User: What surface does this nanobody cover on its target, a DUF5675 domain-containing protein from unclassified Caudoviricetes?

Target: MSSNPIVYLDRYPSTDQGTLGRLTLPNGVELATIELPDRDNKPRVSRILAGRYRCTKWSSKKFGNVWILHDTKGRSYILIHKGNVAGDTALGFKTHSAGCILVGLKAGLIWGQLAVTNSGSALRKCHEALDEYDEFYIQIEDF

Starting nanobody: QVQLQESGGGLVQAGGSLRLSCAASGNIFGFYLMGWYRQAPGKEREFVAAITLGGDTKYADSVKGRFTISRDNAKNTVYLQMNSLKPEDTAVYYCASIAFGYWGQGTQVTVSS

This is the structural model for those sequences.
Amino acid sequence: MSSNPIVYLDRYPSTDQGTLGRLTLPNGVELATIELPDRDNKPRVSRILAGRYRCTKWSSKKFGNVWILHDTKGRSYILIHKGNVAGDTALGFKTHSAGCILVGLKAGLIWGQLAVTNSGSALRKCHEALDEYDEFYIQIEDF
Amino acid sequence: QVQLQESGGGLVQAGGSLRLSCAASGNIFGFYLMGWYRQAPGKEREFVAAITLGGDTKYADSVKGRFTISRDNAKNTVYLQMNSLKPEDTAVYYCASIAFGYWGQGTQVTVSS
């Protein structure tokens, strides 16, 4: 009998400019996400594998108060944090992610590239929905 | 950034067929995941089908085997071929740029028994 909430991440198809997704918070708020393209779980260049991950609070100087995913199979320091783009840099696209999940209010274009926008506001909505929990799960599903 | 125009709706007898079209214009990345949703009176809008730029497809269980989504990338047009139509398929059908949240105006499909 678990009371830990589940955050749902429903991915759209991977592209070289990133993987857009829909994030559903426990309070029913829906946000947009972007992650790196599917590159077979390779560190620093790929989105992580689909699945269910335990999440806890994490603080760092760079990102402030955010969340870390645990047991990310061959990956480390996978966070949910703010940022706008997550493209394949070997193909000349920009990225704010080395594997982390970036949140925004909606999908859009920045510099002509797939992006999420209003990432700071989206992170605040994550805090509103998630700060009361010491632990939650994120369920990540591929399209 | 993306403009969507549906066509092809109408009245058809049960067991019949219709083909819907959706002409898209605007940013090509808004075209990378296109789909169809429908809304019957008094019901919430529901997913019908989706297609990626590369041609991969996904369907709602209620339409699998009867509906086929396709696209012509040269014309920036997405199609929904609807076969073996049933009265419960009666709805307004909307074309969507799914990841970006853009919608067309909708086209009415009415299936008479």

Expert: It covers a largely nonpolar patch of strands and loops. The target's strands supply Leu20, Ala107, Gly108, Leu109 and Leu114, and its loops supply Tyr12, Pro13, Thr15, Gln17 and Phe143. Numbering is sequential along each chain, with no antibody scheme. All structures and binding changes here are computed predictions, not observations. Each variant is compared with the incumbent, the best design so far.

User: In the binder's CDR1, Asn27 rests against target Leu109. What does N27F do?

Expert: It is predicted to diminish binding sharply. No reliable pose emerges, so any reason is tentative, but this spot may lack room for a ring.

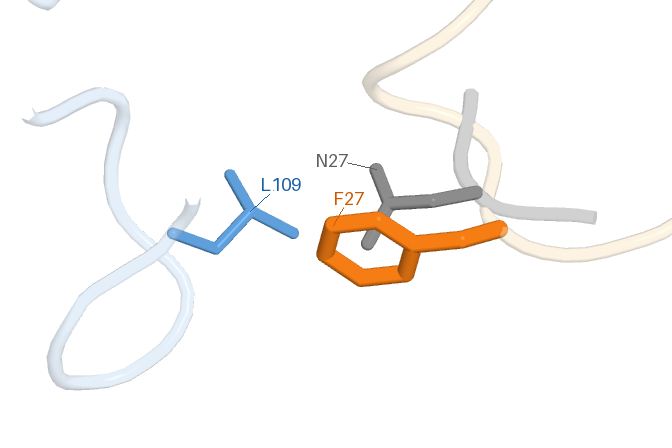
N27F laid onto the earlier pose near Leu109, with the old side chain gray, the new one orange and the target blue. Here and below, any dashes link polar atoms that lie close in one sampled model; the text follows the consensus of the predictions, so the two can differ.

User: And I98P in CDR3, where the isoleucine lies against target Tyr12?

Expert: This substitution is predicted to boost binding, and the variant becomes the incumbent. Pro98 still touches Tyr12 and adds a backbone hydrogen bond to it, although binder Asn27 and Phe100 lose touch with target Leu109. Proline restricts the backbone and may hold the loop in a shape that suits the tyrosine.

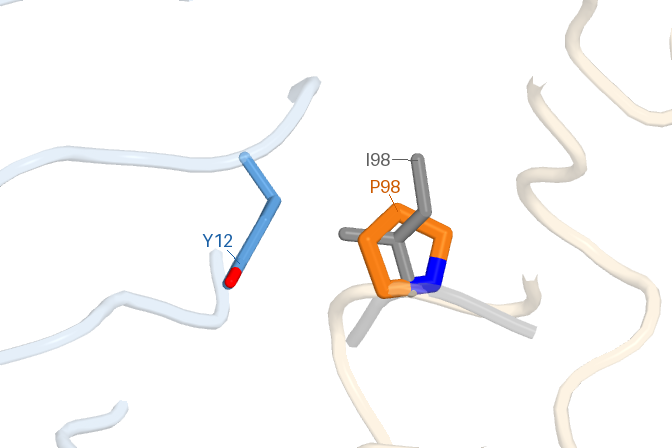
I98P beside target Tyr12.

User: Lys58 in CDR2 contacts target Phe143. How does K58V fare?

Expert: Predicted binding is essentially unchanged, so the incumbent stays. The nanobody adopts a different pose, with Val58 against target Leu109, which makes this a poor test of the lysine's original contact.

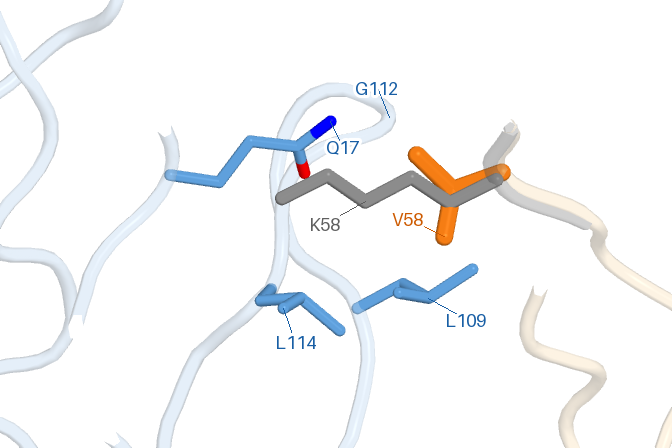
K58V, with the old binder laid onto the new pose, near target Gln17, Leu109, Gly112 and Leu114.

User: Also in CDR2, Thr52 sits against target Pro13. What about T52Y?

Expert: The prediction is that binding diminishes greatly. The variant has no dependable pose. Tyrosine may be too large for the space that threonine fills.

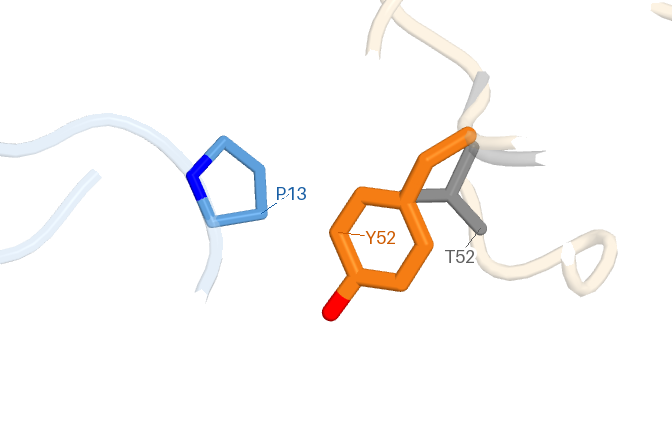
T52Y laid onto the earlier pose beside target Pro13.

User: Binder Pro98 touches target Tyr12 and hydrogen-bonds to it. What happens with P98L?

Expert: Binding is predicted to diminish steeply. Leu98 keeps both interactions, so the contacts do not explain the drop. Proline's constraint on the backbone may matter more than the hydrogen bond alone.

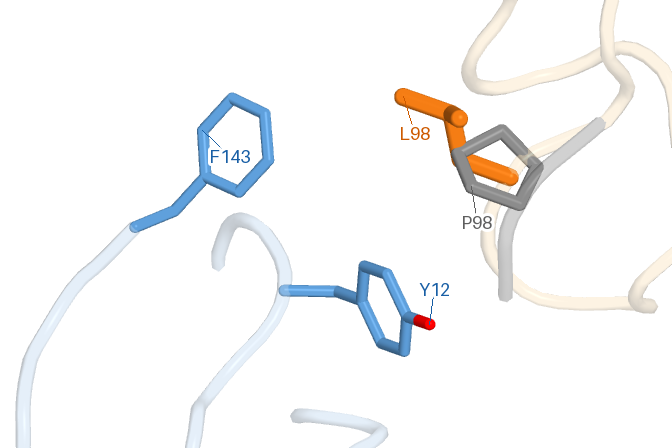
P98L with target Tyr12 and Phe143.

User: And P98V, replacing that same proline against Tyr12?

Expert: Valine is also predicted to diminish binding, though less severely. It touches Tyr12 without the hydrogen bond. Since leucine keeps the bond and fares worse, loop shape seems the likelier explanation.

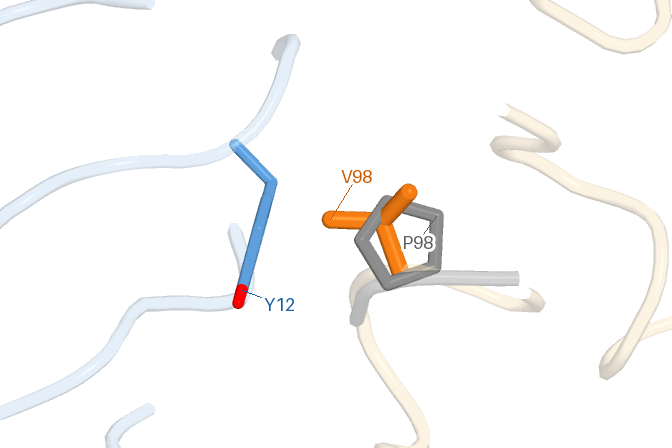
P98V next to target Tyr12.

User: The neighboring Ala99 also meets target Tyr12. What does A99T do?

Expert: It is predicted to diminish binding by a wide margin. Thr99 still reaches Tyr12, but binder Pro98 no longer nestles against that ring, and binder Phe100 loses target Leu20. The branched side chain probably nudges its neighbors out of a tight fit.

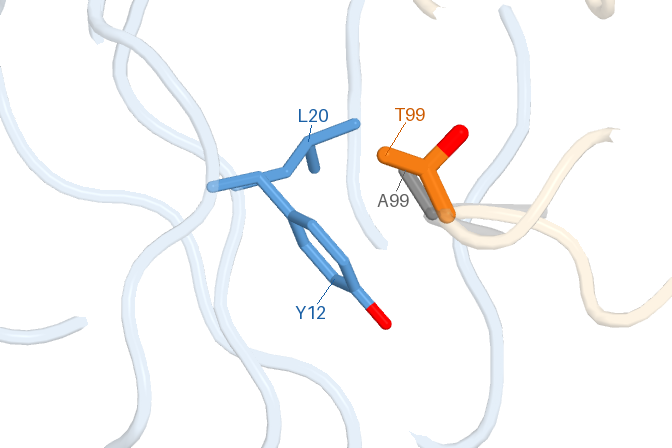
A99T with target Tyr12 and Leu20.

User: In the incumbent, CDR1's Phe29 leans on target Leu109. How about F29L?

Expert: Predicted binding holds about level, and the incumbent remains. Leu29 touches target Leu109 and Leu114, suggesting that an aliphatic side chain can stand in for the ring here.

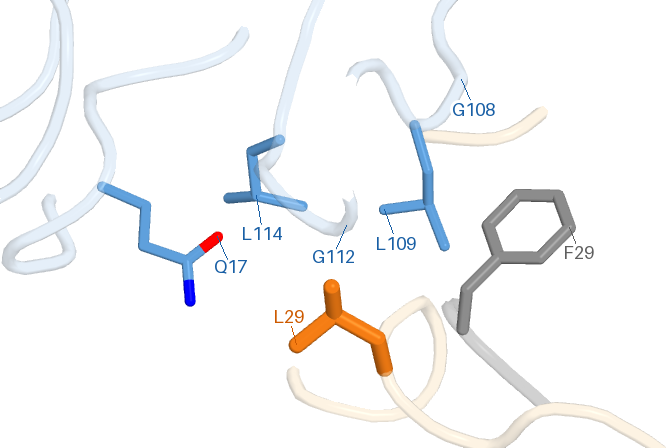
F29L among target Gln17, Gly108, Leu109, Gly112 and Leu114.

User: Tyr32 in CDR1 lies against target Thr15 and Leu20. What follows from Y32H?

Expert: Binding is predicted to diminish markedly. The pose shifts, and His32 only grazes target Gln17, Leu109 and Gly112. Binder Leu33 also loses target Phe143, and binder Thr52 loses target Pro13. The smaller, more polar ring probably fills the tyrosine's place poorly.

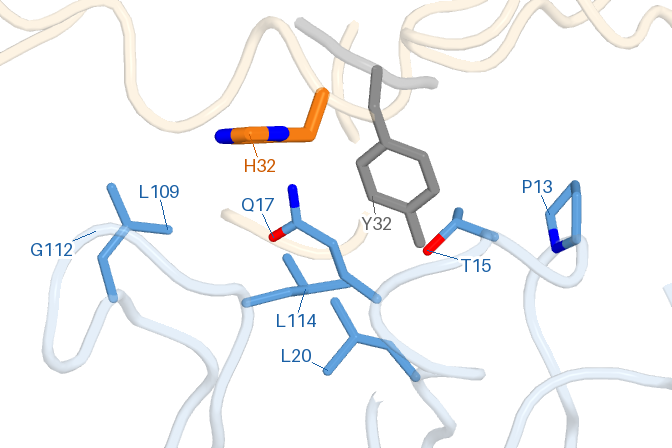
Y32H with target Pro13, Thr15, Gln17, Leu20, Leu109, Gly112 and Leu114.

User: And Y32W, at the same spot on Thr15 and Leu20?

Expert: Tryptophan is predicted to diminish binding too, though less than histidine. It keeps target Thr15 but trades Leu20 for Leu114. Both replacements lose Leu20, so tyrosine's size and shape seem the best match.

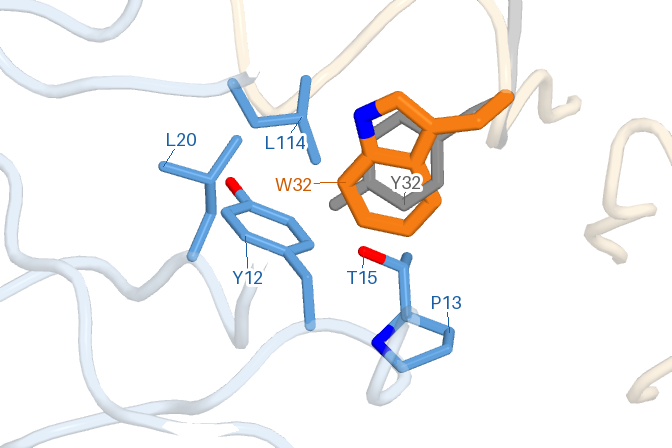
Y32W with target Tyr12, Pro13, Thr15, Leu20 and Leu114.

User: Gly30 in CDR1 has no consistent contact with the target. What does G30L bring?

Expert: It brings a predicted boost in binding, and this variant, which retains Pro98, becomes the incumbent. Leu30 settles against target Leu109. Binder Asn27 regains its contact there, while binder Phe29 loosens its hold. The gain plausibly comes from burying one leucine against another.

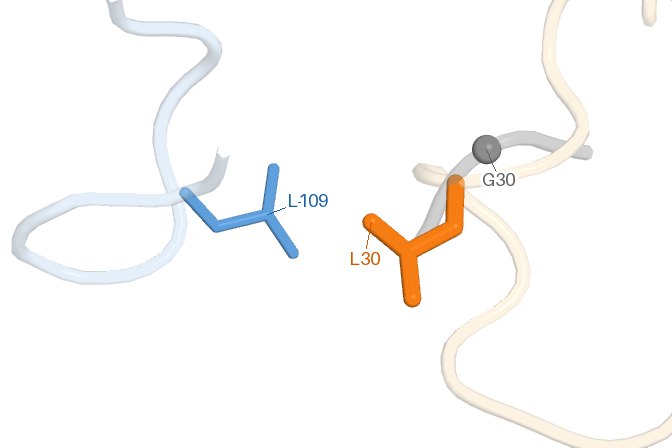
G30L beside target Leu109.

User: Phe100 in CDR3 now covers target Leu20, Ala107, Gly108 and Leu114. What about F100W?

Expert: A large loss is expected, with binding so diminished that no credible pose emerges. The double ring may be too bulky for this nonpolar site.

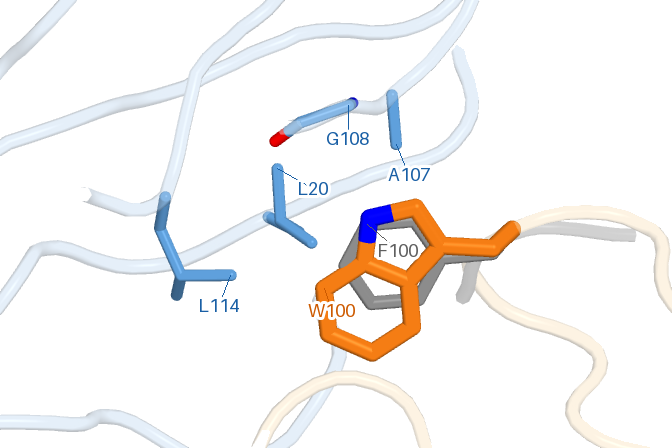
F100W with target Leu20, Ala107, Gly108 and Leu114.

User: With Leu30 present, binder Phe29 only brushes target Gln17, Leu109, Gly112 and Leu114. How does F29L fare in this setting?

Expert: Here it is predicted to boost binding, and it joins Pro98 and Leu30 in the new incumbent. Leu29 sits against target Gln17 and Leu109. The same substitution was neutral beside Gly30, so its benefit depends on its neighbor. Leu30 may leave a space that suits leucine better than a rigid ring.

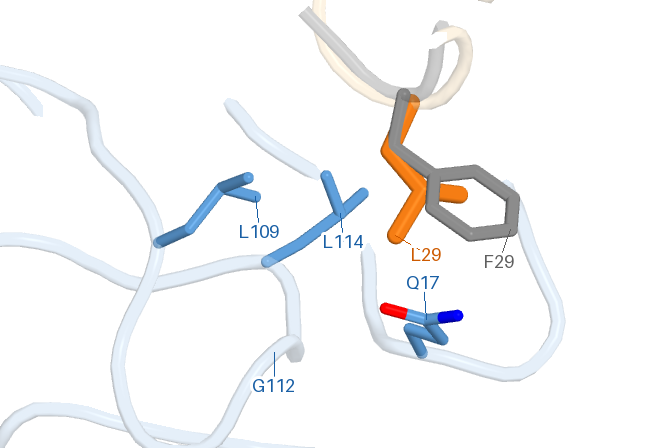
F29L with target Gln17, Leu109, Gly112 and Leu114.

User: Leu33 in CDR1 contacts target Tyr12, Pro13 and Phe143. What is the effect of L33K?

Expert: Lysine is predicted to diminish binding drastically. The pose becomes uncertain, but burying a charge among three largely nonpolar rings is a likely cost.

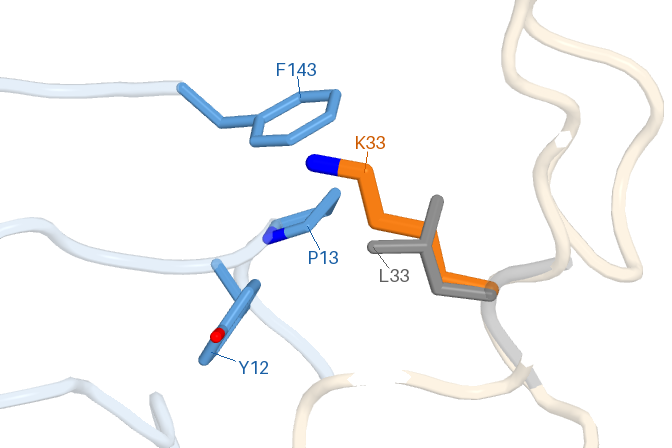
L33K laid onto the earlier pose by target Tyr12, Pro13 and Phe143.

User: What about P98W, where the proline still touches and hydrogen-bonds to target Tyr12?

Expert: Binding is predicted to diminish. Trp98 contacts Tyr12 but lacks the hydrogen bond. As with the other side chains tried here, nonpolar bulk apparently cannot replace proline's control of the loop.

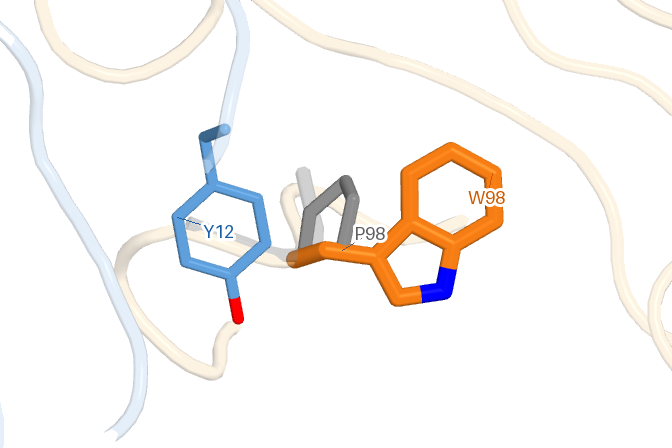
P98W against target Tyr12.

User: And F100L, replacing the ring on target Leu20, Ala107, Gly108 and Leu114?

Expert: It makes no appreciable difference to predicted binding, so Phe100 stays. Leu100 keeps the first three contacts but not Leu114, and binder Tyr32 loses target Leu20. The site seems to tolerate a smaller hydrophobic side chain more readily than a larger one.

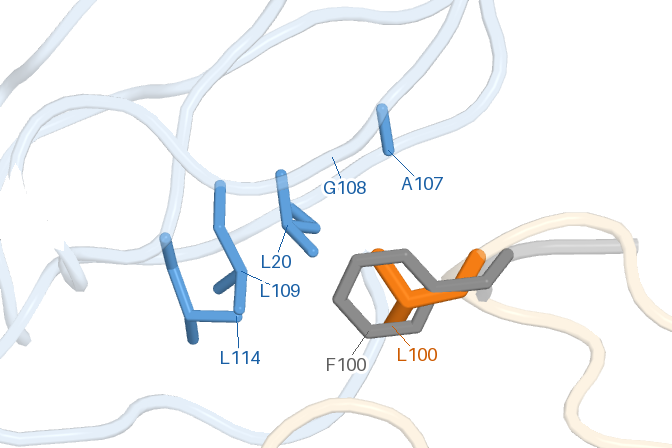
F100L with target Leu20, Ala107, Gly108, Leu109 and Leu114.

User: Which design comes out best overall?

Expert: The one carrying I98P, G30L and F29L. It is predicted to bind far better than the starting nanobody, and its interface is modelled with confidence.

Final nanobody: QVQLQESGGGLVQAGGSLRLSCAASGNILLFYLMGWYRQAPGKEREFVAAITLGGDTKYADSVKGRFTISRDNAKNTVYLQMNSLKPEDTAVYYCASPAFGYWGQGTQVTVSS

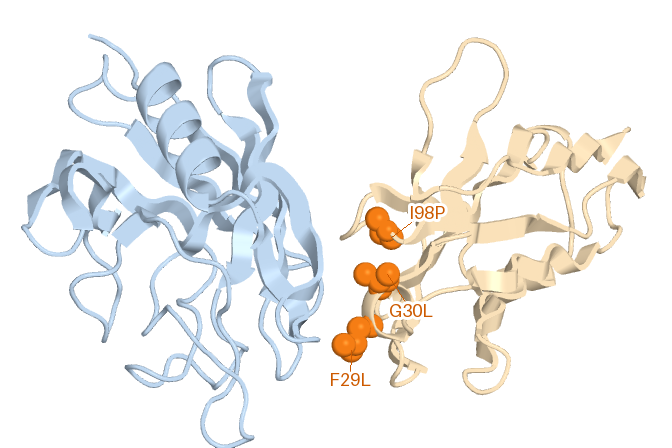
The whole final complex, with the target pale blue, the binder pale orange and the side chains that differ from the start as orange spheres.

User: What does this target want from a binder?

Expert: The predictions favor closely fitted, mostly nonpolar side chains. In CDR3, they favor proline at 98 and a small alanine at 99, both against target Tyr12. Position 100 suits phenylalanine or leucine over target Leu20, Ala107 and Gly108.

In CDR1, they favor leucines at 29 and 30 together, covering target Leu109 alongside Asn27. Tyrosine at 32 spans target Thr15 and Leu20, and leucine at 33 meets target Tyr12, Pro13 and Phe143. In CDR2, the compact Thr52 suits target Pro13, while Ala50 and Lys58 touch target Phe143, though no variant establishes a need for either of those two.

The predictions argue against aromatic bulk at 27 and 52, tryptophan at 100, threonine at 99, lysine at 33, and replacing Pro98 or Tyr32. They also suggest revisiting a neutral substitution once its neighbor has changed.